# Refining a minibinder against a Nocardioides NYN domain-containing protein

The target was an NYN domain-containing protein from Nocardioides.

Target sequence: MSSNLAAVLPLKAAHSPRGRQLILVDIENVVGGAVLTPAAARWARTQIESVLSVRADDHVVIGMSHVGLFDSALAWPGKKYVVNSGPNGADLALLAEMESVRVERYDEVVLVSGDGIFTEAVSALIDRGARVTVLTHRAHCSKRLRLAAHETVDLQPGHNISSDNGAAR

Starting binder sequence: MDEEFLKKLEELRKALKKGKDFVMEINDGDFKIIITIKFKDGERHITIEIDGPSEKSMEILKAIVKILEQ

Predicted complex (target, then binder):
């Protein structure tokens, strides 16, 4: 007889909450610029999914300017895409989404960005009862944002888009 | 391109030009695309949700992106 714990989740860095997640992706922040190729969007998806367990019933919202919309939808299909192409467009699109979210529908909100522009929105979500985790590249996370969130999870160090995609950027 | 789809794309162009809030749904038995345009604080916010991605839905998305470029 064996009490086989090998069916237990592997020892890994993946953030795997049991409840339903709202995952807000600042994909340009992950890429380090506009999404100019499907390979850049696939790379960003891979970086996120390497540390975050994304289930079918989780809601994924990906923010970007219109420039990256097609490539993001191609690389990460079947999601909600929020688009604003003005100055700070991707950030503003996600900020509008955060303002309208019904926090009671989720056990956790995951913000994939290190940009300090999100600090007040994260605080407001927490004031409304959300549990907020920030997932970002460690070297590029605003101190204000880190202090506002319940938890910060680092994206793994790895090659950025300039070394990975074969495209001009 | 389907004439019904072209009419919806024209509605999208008109809504963007007028700056009015707008919701549009494009349905095919195989996919659904929901487009929401809201104008808030002088900014245009566009939400696109795609259920059932396919070659056809991606072709429609490409046309939408061209409209967003002007």
């Amino acid at each position: 007889m064996s009490s086989n714990l090998a069916a237990v989740l592997p020892l890994k860095a993946a953030h795997s909450p049991r409840g339903r997640q709202l995952i807000l992706v600042d994909i340009e922040n992950v890429v380090g610029g506009a999404v100019l190729t499907p390979a850049a969007a696939r790379w960003a998806r891979t970086q996120i999914e390497s540390v975050l367990s994304v289930r079918a019933d989780d809601h994924v919202v990906i923010g970007m300017s219109h420039v990256g919309l097609f490539d993001s939808a191609l690389a990460w299909p079947g999601k909600k895409y929020v688009v604003n192409s003005g100055p700070n467009g991707a950030d503003l699109a996600l900020l509008a989404e955060m303002e309208s979210v019904r926090v009671e529908r989720y056990d956790e909100v995951v913000l994939v960005s290190g940009d300090g522009i999100f600090t007040e929105a994260v605080s407001a979500l927490i004031d409304r009862g959300a549990r907020v985790t920030v997932l970002t590249h460690r070297a590029h996370c605003s101190k204000r944002l880190r202090l506002a969130a319940h938890e910060t999870v680092d994206l793994q160090p790895g090659h950025n888009i300039s070394s990975d995609n074969g495209a001009a950027r | 391109m389907d004439e019904e789809f072209l009419k919806k794309l024209e509605e999208l162009r008109k809504a963007l030009k007028k700056g009015k809030d707008f919701v549009m749904e494009i349905n095919d038995g195989d996919f659904k695309i929901i487009i929401t345009i809201k104008f808030k604080d002088g900014e245009r916010h566009i939400t696109i949700e795609i259920d059932g991605p396919s070659e056809k839905s991606m072709e429609i998305l490409k046309a939408i992106v061209k409209i967003l470029e002007q």

All structures and outcomes here were predicted by computation, and none was measured in an experiment.

## The binder's second helix

The first variant carried Ser54→Phe, in the binder's second helix, where the serine had no steady contact with the target. The replacement was expected to enhance affinity, and this variant became the running best. Phe54 rested against target Leu74 and Pro77, while binder Ile50 lost contact with target Tyr81, and binder Pro53 with target Pro77. The ring probably outweighed those losses by covering a nonpolar patch beyond the reach of serine.

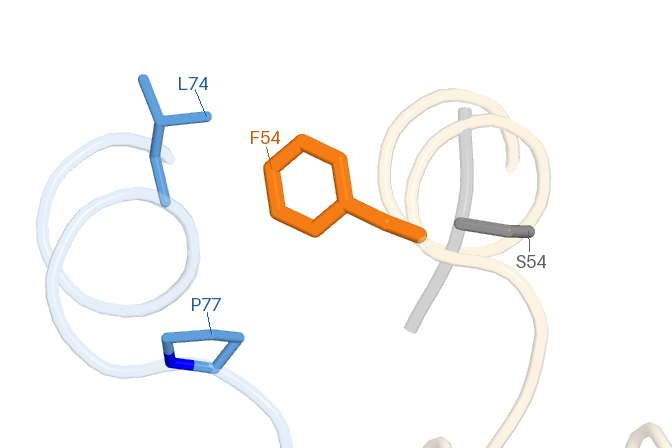
Ser54→Phe, with the old side chain in gray, the new one in orange, and target Leu74 and Pro77 in blue. The close-ups each come from a single predicted structure, whose polar contacts are dashed; the text counts only contacts that most of the models share.

Leu61→Val/Leu68→Met changed two leucines along the same helix, the first lying against target Leu69 and Phe70 and the second against target His66. Predicted affinity fell sharply, and the pair was discarded. Both new residues kept the old partners, although binder Glu43 lost its hydrogen bond to target Asn84. Valine, shorter and less suited to a helix, may have loosened the fit, but the two replacements were not tested separately.

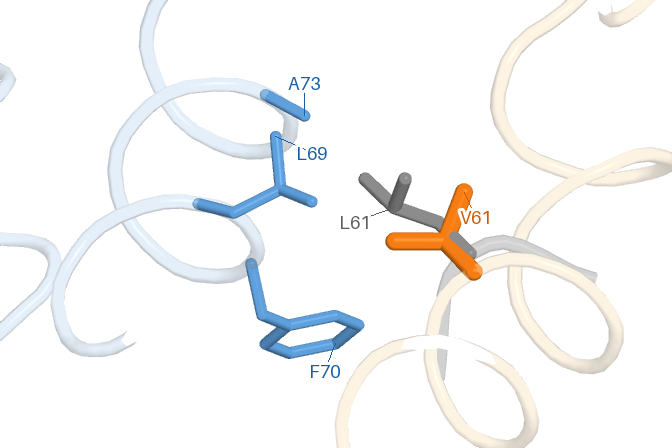
Leu61→Val beside target Leu69, Phe70 and Ala73.

## The paired strand and its surroundings

In Glu49→Gln/Lys62→Glu, the original glutamate, on the binder's third strand, touched target Lys80, and the helical lysine touched target Phe70. This combination was expected to reduce affinity greatly and was dropped. Both contacts persisted, but the bond from binder Glu43 to target Asn84 disappeared. Removing a negative charge near target Lys80 or reversing the charge at position 62 could have been responsible.

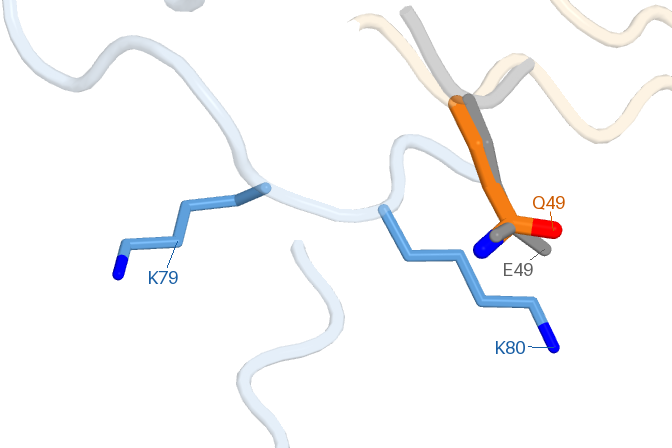
Glu49→Gln near target Lys79 and Lys80.

Ile46→Val shortened a third-strand residue whose backbone was hydrogen-bonded to that of target Val83. A large loss of predicted affinity followed, so isoleucine stayed. Val46 only grazed target Val83 and Asn84. Binder Glu43 lost its bond to target Asn84, and binder Met58 left target Ala73 and Leu74, while binder Ile50 and Phe54 gained contacts with target Tyr81 and Ala73, respectively. Since valine has the same backbone groups, isoleucine's extra carbon may have helped hold the strand in position for pairing.

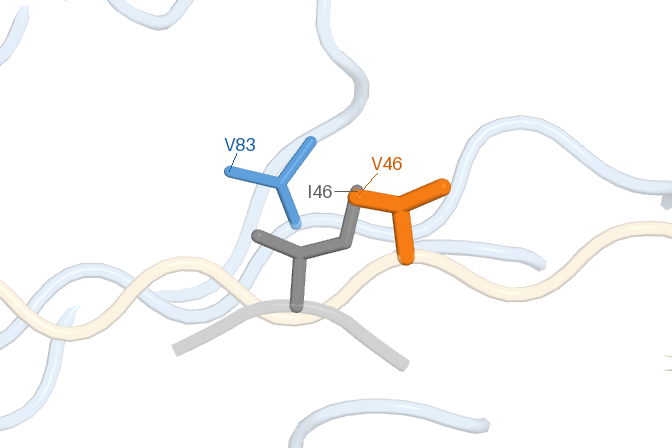
Ile46→Val opposite target Val83.

Glu43→Gln/Ile50→Gln altered both ends of this strand. Glu43 had bonded to target Asn84 and touched Leu92, whereas Ile50 only brushed target Gly78. The variant was expected to enhance affinity and took over as the running best. Gln43 kept both contacts, Gln50 lay loosely near target Gly78, Lys79 and Tyr81, and binder Leu61 lost contact with target Leu69. Neutral amides, which both donate and accept hydrogen bonds, may have suited the neighboring target loops, but the contacts did not clearly explain the gain.

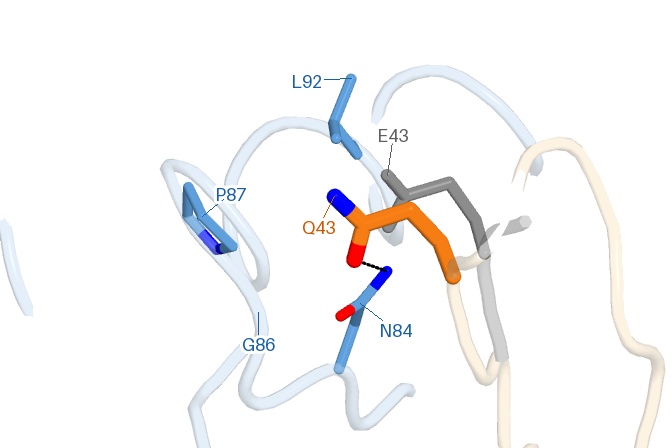
Glu43→Gln among target Asn84, Gly86, Pro87 and Leu92.

Next came Ile48→Val/Glu49→Leu. Ile48 lay against target Leu69 and Tyr81 and shared a backbone hydrogen bond with the latter, while Glu49 made only glancing contact with target Lys79 and Lys80. Predicted affinity was essentially unchanged, and neither replacement was retained. Val48 preserved both interactions with Tyr81 but no longer reached Leu69, and Leu49 settled against Lys80. Either both changes mattered little or their effects canceled.

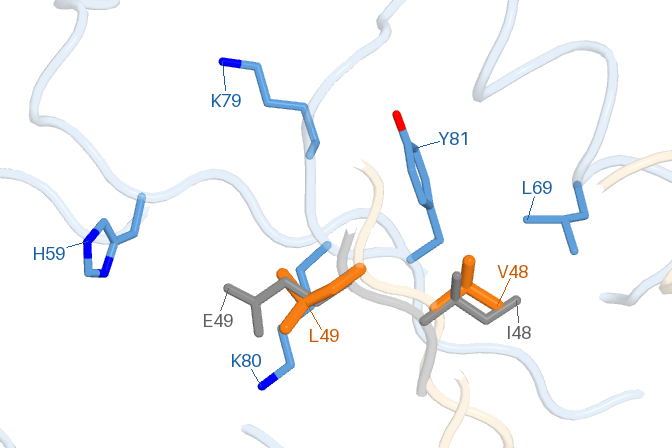
Ile48→Val/Glu49→Leu with target His59, Leu69, Lys79, Lys80 and Tyr81.

Gln43→Leu exchanged the side chain that bonded to target Asn84 and touched Leu92 for a hydrocarbon. On its own, this was expected to reduce affinity severely, and glutamine was kept. Leu43 scarcely reached either residue, and binder His45 also lost contact with target Leu92. A leucine side chain cannot form hydrogen bonds, which suggested that the polar link to Asn84 secured this end of the strand.

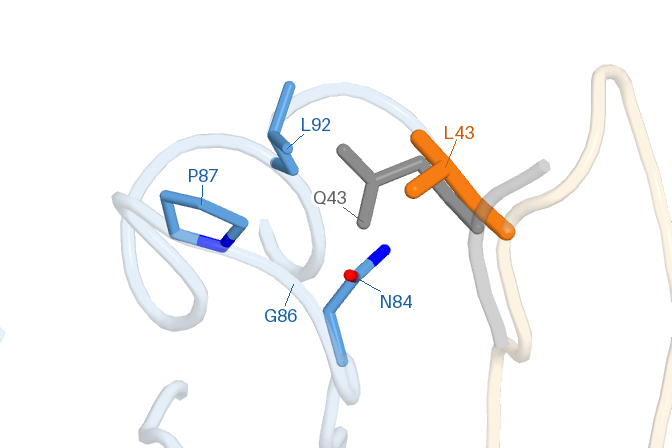
Gln43→Leu beside target Asn84, Gly86, Pro87 and Leu92.

## Where the helices meet

Val65→Gln replaced a small nonpolar residue of the binder's second helix that touched target Leu69. The prediction was for enhanced affinity, and Gln65 joined the running best. It contacted target His66, Val67 and Leu69 and formed hydrogen bonds to the backbone of Val67 and Phe70. Binder Glu69 also gained contact with target His66. Backbone groups near the start of a helix often lack partners, and glutamine probably had the length and polarity to satisfy them.

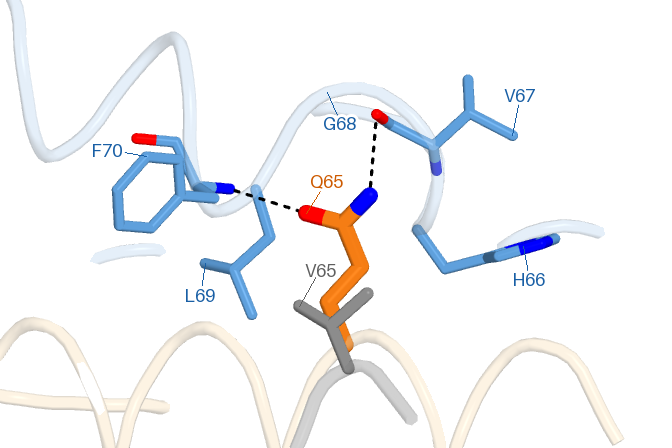
Val65→Gln against the target segment from His66 to Phe70.

## The middle of the strand

Glu49→Ile put a branched, nonpolar residue in place of the glutamate lying against target Lys80. Affinity was expected to stay about the same, and the running best stood. Ile49 touched the same lysine, suggesting that the contact did not require a negative charge.

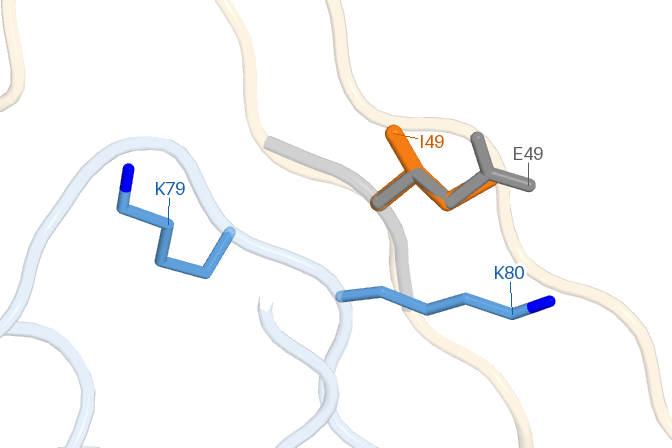
Glu49→Ile next to target Lys79 and Lys80.

Glu49→Met gave that same neighbor of target Lys80 a flexible, uncharged chain. It made no appreciable difference to predicted affinity and was not adopted. Methionine also rested against the lysine, perhaps along its hydrocarbon stem, which could accommodate several shapes.

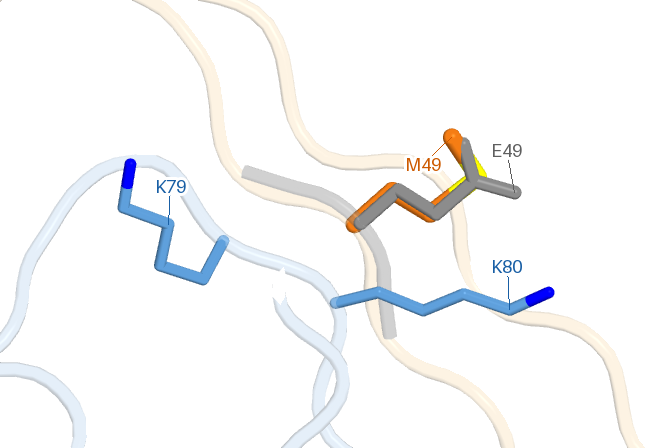
Glu49→Met alongside target Lys79 and Lys80.

Ile48→Trp/Glu49→Tyr introduced two aromatic residues. Ile48 had contacted target Leu69 and Tyr81 and paired with the Tyr81 backbone, while Glu49 touched target Lys80. The variant was expected to reduce affinity drastically and was set aside. The binder could not be placed reliably on the target, so no new contacts could be assigned. Tryptophan may have been too bulky for the space isoleucine filled, though tyrosine could also have contributed.

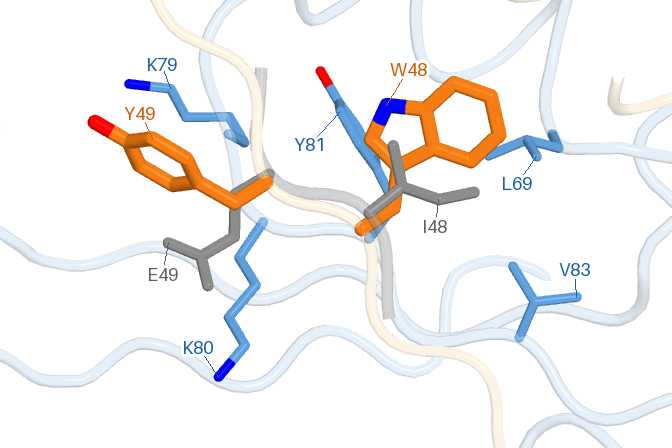
Ile48→Trp/Glu49→Tyr with target Leu69, Lys79, Lys80, Tyr81 and Val83.

Glu49→Lys reversed the charge of the side chain touching target Lys80. Predicted affinity held roughly level, and glutamate remained. Lys49 only skimmed target Lys79 and Lys80. Tolerance of a like charge and a looser contact implied that this side chain contributed little.

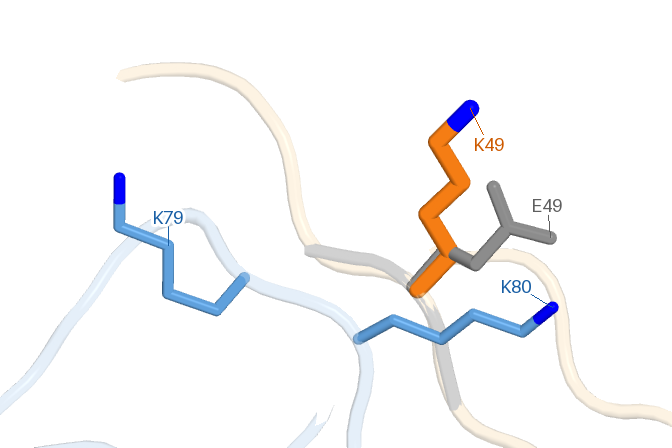
Glu49→Lys near target Lys79 and Lys80.

## Across the strand and helix

His45→Phe/Met58→Lys changed a strand histidine that touched target Leu92 and a helical methionine that touched target Phe70. Together they were expected to enhance affinity, and both entered the running best. Phe45 spread across target Leu92, Ala93 and Ala96, Lys58 kept the Phe70 contact, and binder Gln43 no longer touched Leu92. Fuller coverage of a nonpolar helix face by phenylalanine was a plausible cause, although no variant separated it from the lysine.

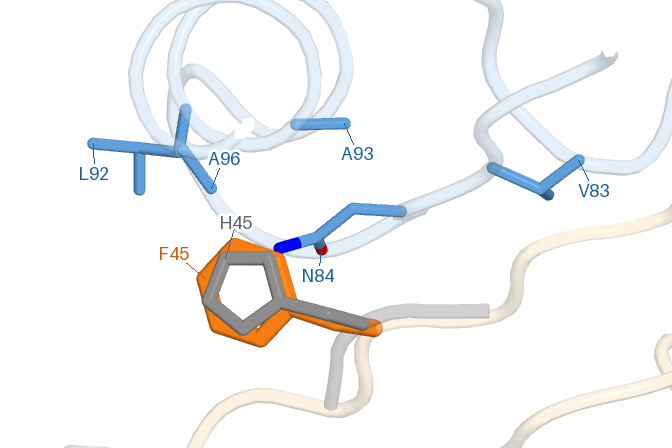
His45→Phe among target Val83, Asn84, Leu92, Ala93 and Ala96.

Gln43→Ile/Gln50→Leu made both strand glutamines nonpolar. By now Gln43 touched target Asn84 and Gly86 and hydrogen-bonded to Asn84 and the Pro87 backbone. Gln50 bonded to the backbone of target Gly78 and paired, backbone to backbone, with Lys79. Expected affinity dropped steeply, so both glutamines stayed. Ile43 had only marginal contact with target Asn84 and Leu92, while Leu50 kept the backbone pairing and touched target Tyr81 but lost the Gly78 bond.

Elsewhere, binder Arg44 gained a backbone hydrogen bond to target Asn84, binder Leu61 gained contacts with target Leu69 and Phe70, and binder Ile48 lost its packing against target Tyr81. The new contacts apparently could not make up for the missing amide hydrogen bonds, consistent with Gln43→Leu.

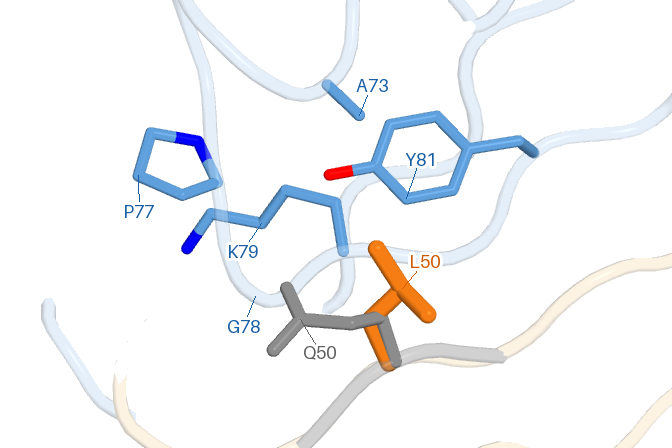
Gln50→Leu with target Ala73, Pro77, Gly78, Lys79 and Tyr81.

Lys62→Glu/Gln65→Met replaced the lysine resting on target Phe70 and the glutamine bonded to the backbone of target Val67 and Phe70. The pair was expected to reduce affinity substantially and was not carried forward. Glu62 still touched Phe70, while Met65 retained target His66 and Leu69 but lost Val67 and the hydrogen bonds. Those bonds offered one explanation. However, both variants containing Glu62 fared badly, so the charge reversal may also have mattered.

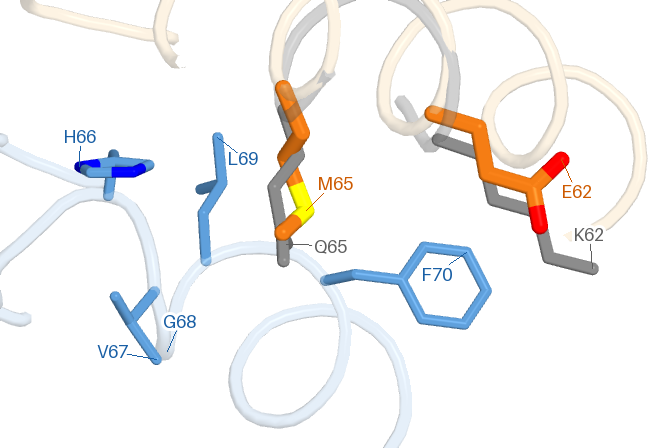
Lys62→Glu/Gln65→Met facing the target segment from His66 to Phe70.

Thr47→Ala trimmed a strand residue lying against target Lys80 and Val82. Little change in affinity was predicted, and threonine was retained. Ala47 made only faint contact with target Lys80, Tyr81 and Val82, and the side chain of binder Ile48 no longer rested on Tyr81. Threonine's contacts therefore seemed dispensable.

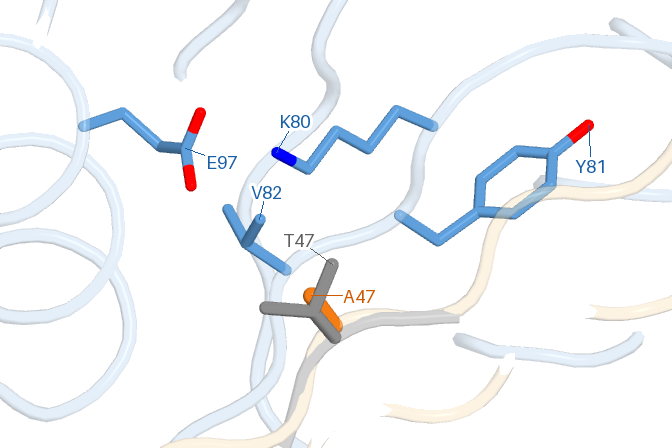
Thr47→Ala near target Lys80, Tyr81, Val82 and Glu97.

## The interface as a whole

The best design combined Glu43→Gln/His45→Phe/Ile50→Gln/Ser54→Phe/Met58→Lys/Val65→Gln. Its interface was modeled with confidence, and its predicted affinity far exceeded that of the starting binder.

Final binder sequence: MDEEFLKKLEELRKALKKGKDFVMEINDGDFKIIITIKFKDGQRFITIEQDGPFEKSKEILKAIQKILEQ

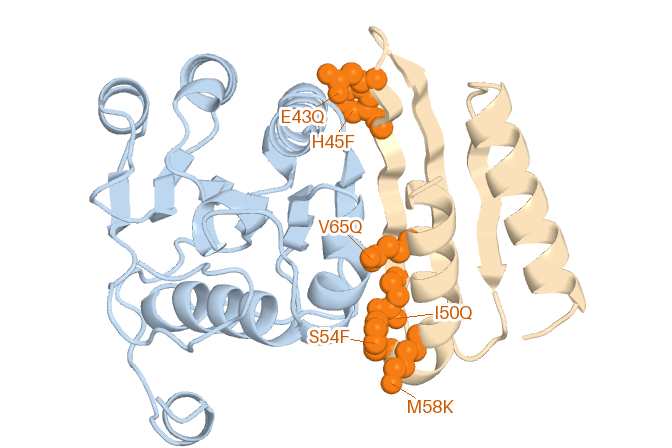
The whole final complex, with the target in pale blue, the binder in pale orange, and side chains that differ from the start as orange spheres.

The predictions favored a binder strand whose backbone paired with target Val83, Tyr81 and Lys79 through positions 46, 48 and 50, beside a helix covering target His66 to Leu74. They preferred isoleucine at 46 and phenylalanine at 54, over the nonpolar patch around target Leu74 and Pro77. Hydrogen-bonding side chains suited positions 43 and 65, where glutamines reached target Asn84 and the backbone of Val67 and Phe70, respectively. Binder Phe45, Gln50 and Lys58 were also favored, though each only as half of a pair.

Position 49 accepted varied chemistry, and position 47 tolerated alanine. The predictions argued against a nonpolar residue at 43 and against shortening Ile46. With less certainty, because the evidence came from paired replacements, they also discouraged glutamate at 62, methionine at 65, large aromatics at 48 and 49 together, and valine at 61 combined with methionine at 68.